# Side-chain swaps in a nanobody against a sigma-70 region 4 protein

The target was an RNA polymerase sigma-70 region 4 domain-containing protein from *Streptomyces carminius*, possibly one domain of it. Its site comprised helical surfaces and adjoining loops.

Target sequence: MPAAYAAFCAPRRDVYTRYVAVRLGCRQLGEELAQAALGDLAMVWSEALQSASPAALAWNLLRSRIAARSSCSRGKGLHRVLPADQADALTLRYRVGVPLGQAADLLGISDREMAALVRTALRGLTDPACIS

Starting nanobody: QVQLQESGGGLVQAGGSLRLSCAASGSNFRIDSAGWYRQAPGKEREFVAAIARGGITLYADSVKGRFTISRDNAKNTVYLQMNSLKPEDTAVYYCAVRLRRPSSSGYWGQGTQVTVSS

Computed backbone of the complex, before any changes:
């Protein structure tokens, strides 16, 4: 595989594993699905490099592997009660515990977009609604 | 009618501990999710901790490892155990709860002062 693919995957393998382990409650599934998603990325690496965001494409491959493995696509915790993007943002930031910039890079969005996504997710979870 | 009563605040030395409580009255309602926010003088209100459906807990980076959110569904009460307190934790702490309803509406407590002296 190209050196660029290896450099892309190296920092992501552990955090993909941790995200899946937290989301599905199983470290072994974390390792399995992270490896599978990065393997899927290898098959489409040329297309990923031509895309708007290789990081976002890789993240969507991870989501696809989770969905295909789980017979209940709702999952547990935050993904049961929040839209997927919002649940991912809170899971990465507060359950996995990665910094905001790293979480943004993983999802293939800007830091500003990630900060807004986190604020919206927290509001939808615990904060009272808008002014009324 | 839902009323939130916060308690447990006060003055404590740095390194000390406090436990905040937020009790929801209204026996026909059950807390779906809850959180704690804080506001120091001259600053915006900031997220501290949350507990969601299914017992999932979230913590702001500044409090992770020191604070623990929990709930007692039988008492409709949410707790924030605050250990290893620092002067930077000085703020008014507010609980926020969402009840098991279709609405996205929530309720704020009145706030309880926490002061950590050095």
């Amino acid at each position: 595989m190209p050196a660029a693919y290896a450099a892309f995957c190296a920092p992501r393998r552990d955090v993909y594993t941790r995200y899946v382990a937290v989301r599905l409650g199983c470290r072994q599934l974390g390792e399995e699905l992270a490896q599978a998603a990065l393997g899927d990325l290898a098959m489409v690496w040329s297309e990923a490099l031509q895309s708007a965001s290789p990081a976002a494409l890789a993240w969507n491959l991870l989501r696809s592997r989770i969905a295909a493995r789980s017979s209940c696509s709702r999952g547990k915790g935050l993904h049961r009660v929040l839209p997927a993007d919002q649940a991912d943002a809170l899971t990465l930031r507060y359950r996995v515990g990665v910094p905001l910039g790293q979480a943004a890079d993983l999802l293939g969005i800007s830091d500003r977009e990630m900060a807004a996504l986190v604020r919206t997710a927290l509001r939808g979870l615990t904060d009272p609604a808008c002014i009324s | 009618q839902v009323q939130l009563q916060e308690s447990g605040g006060g003055l404590v030395q740095a390194g000390g501990s406090l436990r905040l409580s937020c009790a929801a009255s209204g026996s026909n309602f059950r807390i779906d999710s809850a959180g704690w926010y804080r506001q120091a003088p001259g600053k915006e209100r900031e997220f501290v901790a949350a507990i969601a459906r299914g017992g999932i807990t979230l913590y702001a980076d500044s409090v992770k490892g020191r604070f623990t959110i929990s709930r007692d569904n039988a008492k409709n009460t949410v707790y924030l155990q605050m250990n290893s307190l620092k002067p930077e934790d000085t703020a008014v702490y507010y609980c926020a709860v969402r009840l098991r309803r279709p609405s996205s509406s929530g309720y704020w407590g009145q706030g309880t002062q926490v002061t950590v002296s050095s």

Numbering is sequential along each chain, without an antibody scheme, and residues belong to the nanobody unless marked as the target's. All structures and changes in binding were computed, and none was measured.

Initially, framework residues Y37, F47 and D61 met target T126, Y94 and R93, respectively. CDR2 lay across target V81, R95 and L125, while CDR1 and CDR3 reached the backbone of target G124 and L125. Each mutant was built on and compared with the best design so far, called the reference.

## G35R

The CDR1 swap G35R came out behind in the prediction. Glycine had only grazed target T126, and the mutant could not be placed reliably on the target. A long side chain may have lacked room here.

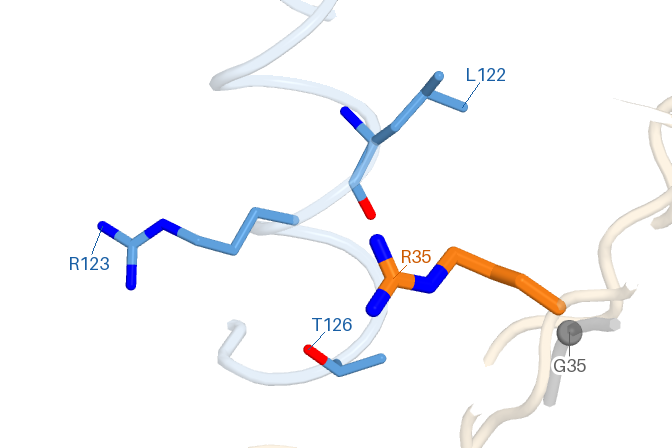
G35R near target L122, R123 and T126, with the old side chain gray, the new one orange and target residues blue. Throughout, dashed lines are the polar contacts of just the one model drawn; the description keeps to bonds found in a majority of the models.

## S33R, A52R and G106S

Combining S33R, A52R and G106S gave far worse predicted binding. In the reference, S33 hydrogen-bonded to the backbone of target L125, A52 rested against that leucine, and G106 brushed target P128. With no trustworthy model of the new complex, the loss could not be assigned to any one swap.

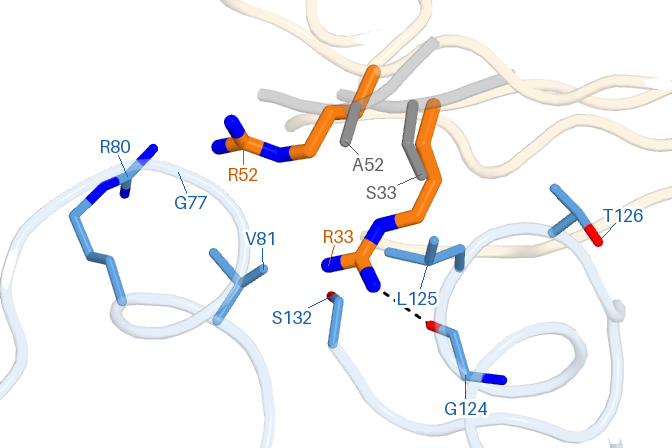
S33R and A52R with target residues including R80, V81 and L125.

## Y59F

Y59F finished about level in the prediction, so the starting design remained the reference. Either ring at this CDR2 position made only marginal contact with target Y94, suggesting that the hydroxyl contributed little.

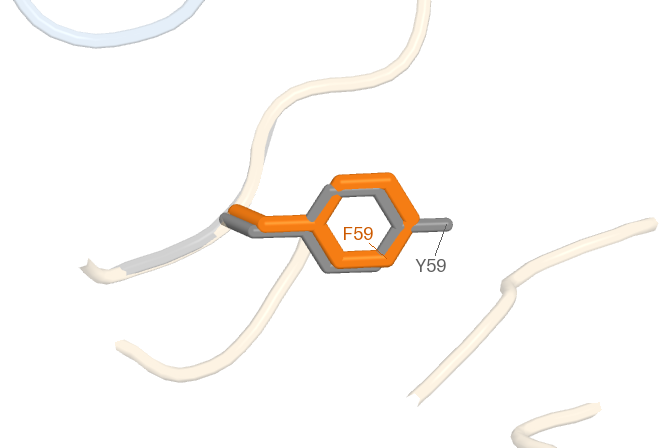
Y59F, with no target residue near enough to draw.

## S33R

Alone, S33R was predicted to bind far better and became the reference. Arginine kept serine's hydrogen bond to the backbone of target L125, added another to that of target G124, and packed against target V81 and L125. Nearby, R98 gained a bond to the backbone of target D127.

Arginine's long hydrocarbon stem and hydrogen-donating tip probably suited this mixture of nonpolar side chains and exposed backbone. The earlier triple mutant's loss therefore appeared to involve A52R, G106S or both.

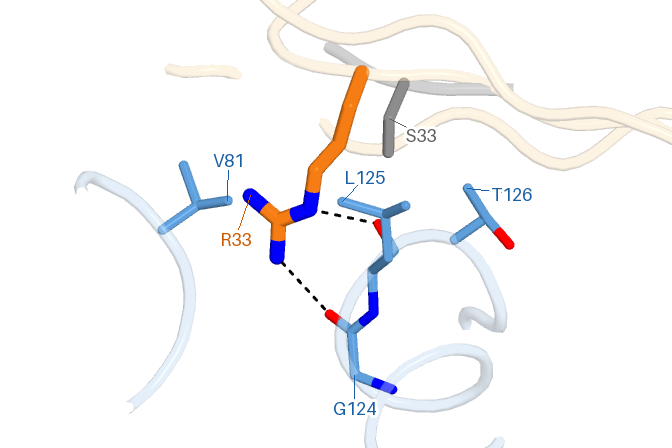
S33R beside target V81, G124, L125 and T126.

## R98K

In CDR3, R98K came out ahead in the prediction and was kept. Arginine had hydrogen-bonded to the backbone of target D127 and C130. Lysine retained those bonds, also reached the backbone of target G124, and lay against target L125 and T126. Its compact charged tip may have fitted better among the carbonyls where the target helix ended.

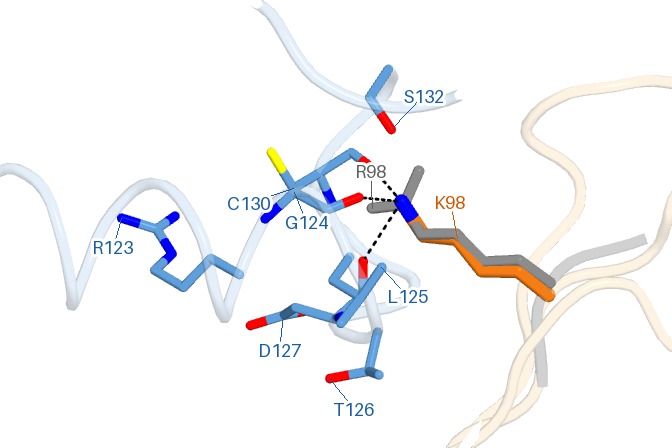
R98K with target residues including G124, D127 and C130.

## R53P and Y107S

The mutant carrying R53P and Y107S was predicted to bind better, and both swaps went forward. R53 in CDR2 had held a positive charge close to target R80, whereas proline nestled against target G77, R80 and V81. Position 107 in CDR3 only skimmed target P128 before and after.

Reduced repulsion and closer packing at 53 offered a plausible explanation, although the swaps were not separated and R100 now approached target R80.

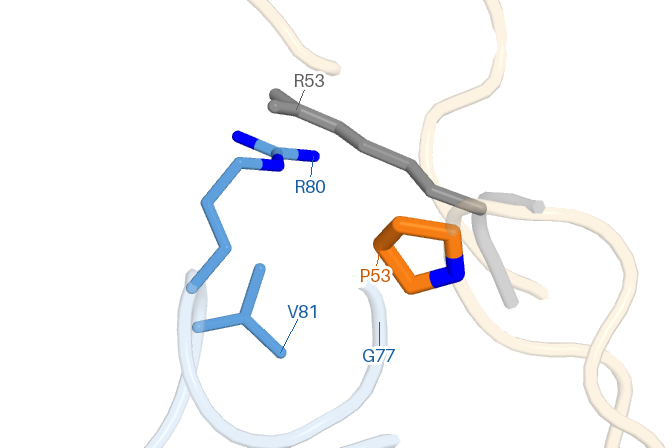
R53P beside target G77, R80 and V81.

## R30I and D32E

Together, R30I and D32E in CDR1 left predicted binding essentially unchanged and were not kept. Neither residue at 30 made a steady target contact. Glutamate at 32 preserved aspartate's salt bridge to target R80 and added contact with target V81, without evident benefit.

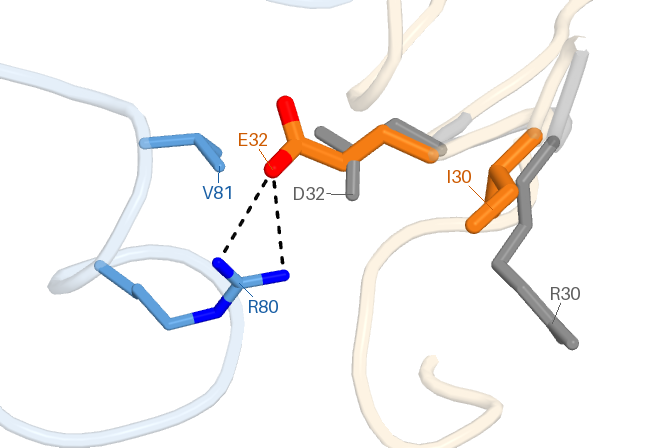
D32E and R30I with target R80 and V81.

## P53K and V97P

P53K with V97P fell far behind in the prediction. P53 had sat against target G77, R80 and V81, while V97 scarcely reached target P128. No dependable arrangement emerged for the mutant. Lysine may have restored repulsion with target R80, or proline may have distorted the base of CDR3.

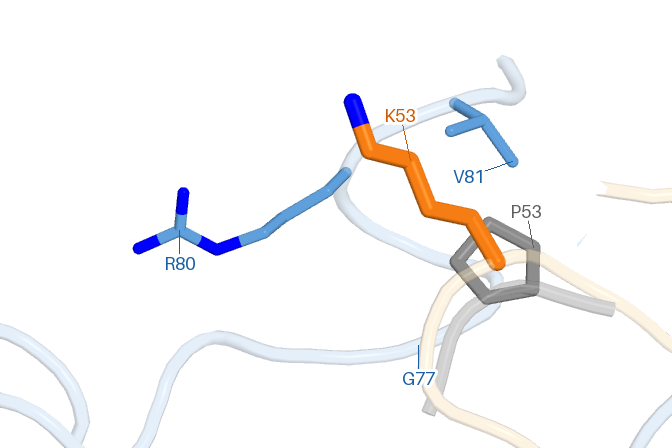
P53K near target G77, R80 and V81.

## D32E, A34N and G54D

Predicted binding improved with D32E, A34N and G54D, and all three entered the reference. G54 in CDR2 had lacked a consistent contact, but aspartate formed a salt bridge with target R80 and a hydrogen bond to the backbone of target G77. Position 32 gave up its own bridge to target R80, and position 34 still barely met target T126. R33 lost its bond to target G124, while R100 no longer lay close to target R80.

The new acid at 54 seemed the likeliest contributor, though no mutant isolated it.

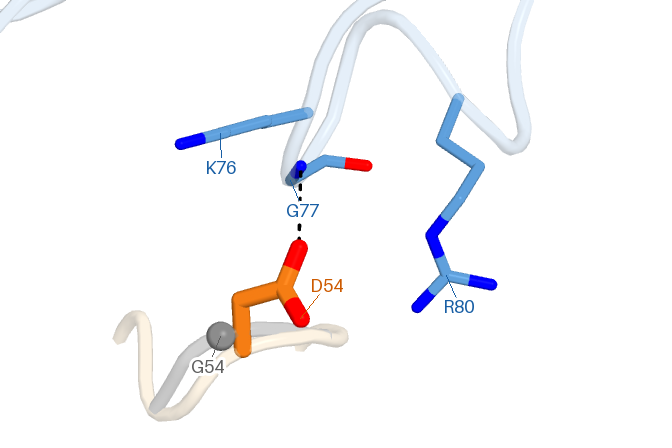
G54D beside target K76, G77 and R80.

## R33E

The charge reversal R33E was predicted to bind far worse. Arginine had packed against target V81 and L125 and bonded to the backbone of target L125 and S132. Glutamate kept only the leucine packing, and K98 and W108 lost hydrogen bonds to target D127. A carboxylate cannot donate hydrogen bonds to backbone carbonyls, which probably explained much of the loss.

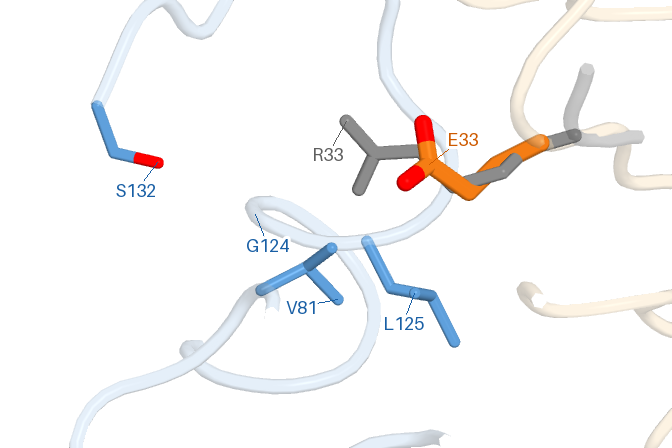
R33E with target V81, G124, L125 and S132.

## K98H

K98H came out far behind in the prediction. Lysine's network along target G124 to P128 and C130 disappeared, leaving histidine against target I131. Shorter, stiffer and mostly uncharged, histidine apparently could not engage this backbone as lysine or arginine had.

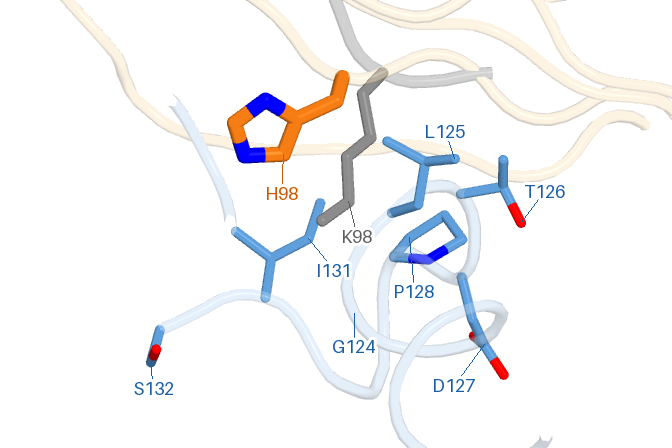
K98H with target residues including G124, D127 and I131.

## A52F

With A52F in CDR2, predicted binding was far worse. Alanine had touched target L125, and phenylalanine additionally reached target G77 and L78. However, P53 lost contact with target G77 and V81, and F47 with target Y94. The ring seemed to win its contacts by displacing its neighbours.

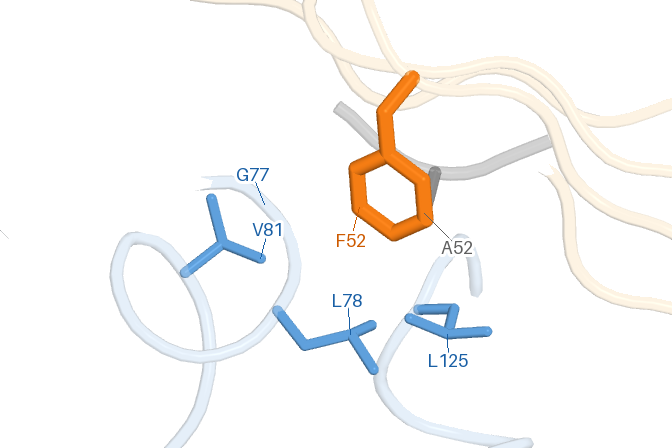
A52F among target G77, L78, V81 and L125.

## N34T, P53M and D54S

The prediction put the N34T, P53M and D54S mutant far behind. Its placement was too uncertain to read contacts from. N34 had hardly touched target T126, so losing proline's packing or aspartate's salt bridge to target R80 seemed the more likely cause.

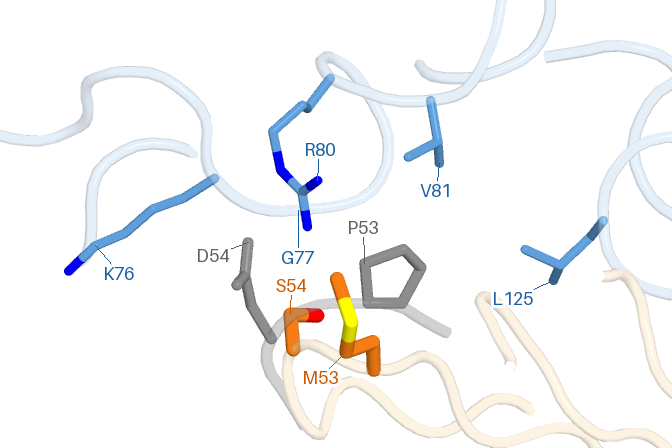
P53M and D54S with target residues including G77, R80 and V81.

## A52W and Y59V

Pairing A52W with Y59V was predicted to make binding far worse. A52 had rested on target L125, Y59 had just grazed target Y94, and the mutant yielded no reliable complex. Crowding by tryptophan would fit the phenylalanine result, although Y59V might also have contributed.

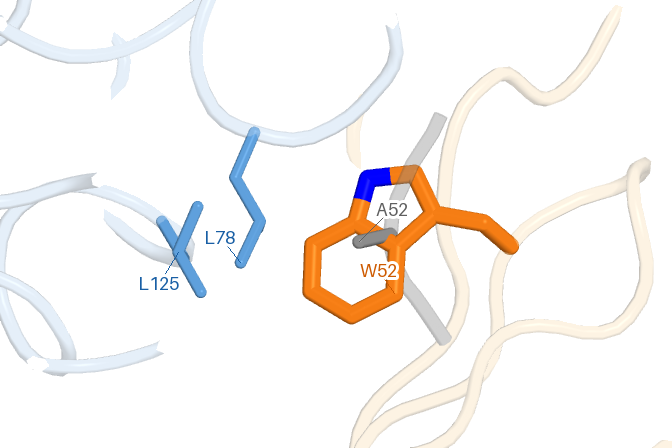
A52W near target L78 and L125.

## G35E

G35E landed far behind in the prediction, leaving the reference unchanged. Glycine had lain at the edge of contact with target T126, and the mutant had no convincing placement. Since both charges fared poorly here, limited space was a reasonable inference.

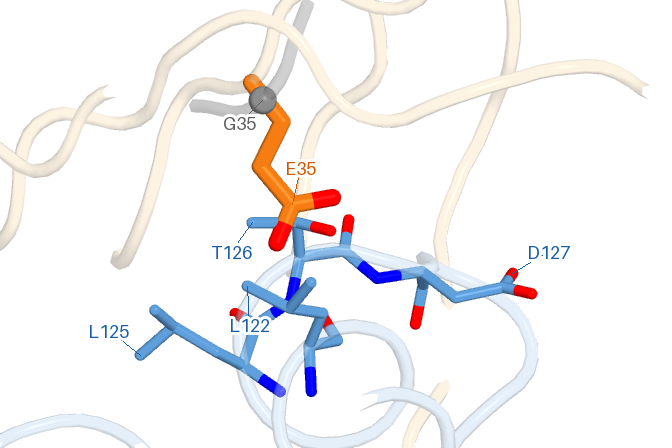
G35E laid onto the reference's pose, with target L122, L125, T126 and D127.

## The resulting design and the target's preferences

The best design carried D32E, S33R, A34N, R53P, G54D, R98K and Y107S. It was predicted to bind far better than the start, with a confidently modelled interface.

Final sequence: QVQLQESGGGLVQAGGSLRLSCAASGSNFRIERNGWYRQAPGKEREFVAAIAPDGITLYADSVKGRFTISRDNAKNTVYLQMNSLKPEDTAVYYCAVKLRRPSSSGSWGQGTQVTVSS

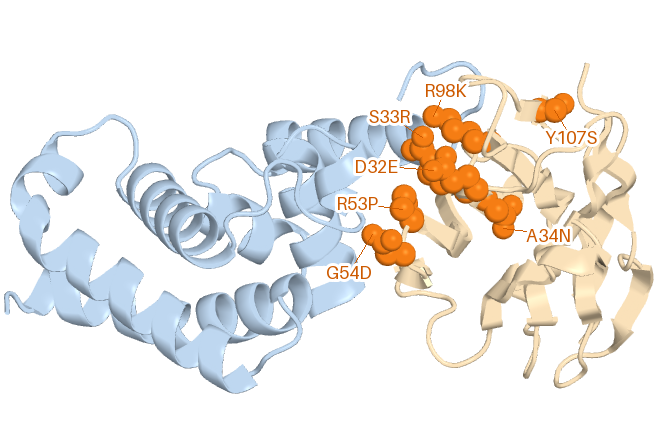
The final complex, with the target pale blue, the nanobody pale orange and side chains differing from the start as orange spheres.

The predictions most clearly favored long, positive hydrogen-bond donors facing the target backbone from G124 onward: arginine at 33 and lysine at 98. Near target R80 they favored proline at 53 and aspartate at 54, though only combined swaps supported this. Y37, F47, I56, L58, D61 and W108 supplied further packing and polar contacts but were never varied.

The predictions also favored staying small, with glycine at 35 and alanine at 52. They argued against bulk at those positions, an acid at 33, histidine at 98 and, less certainly, a positive charge at 53.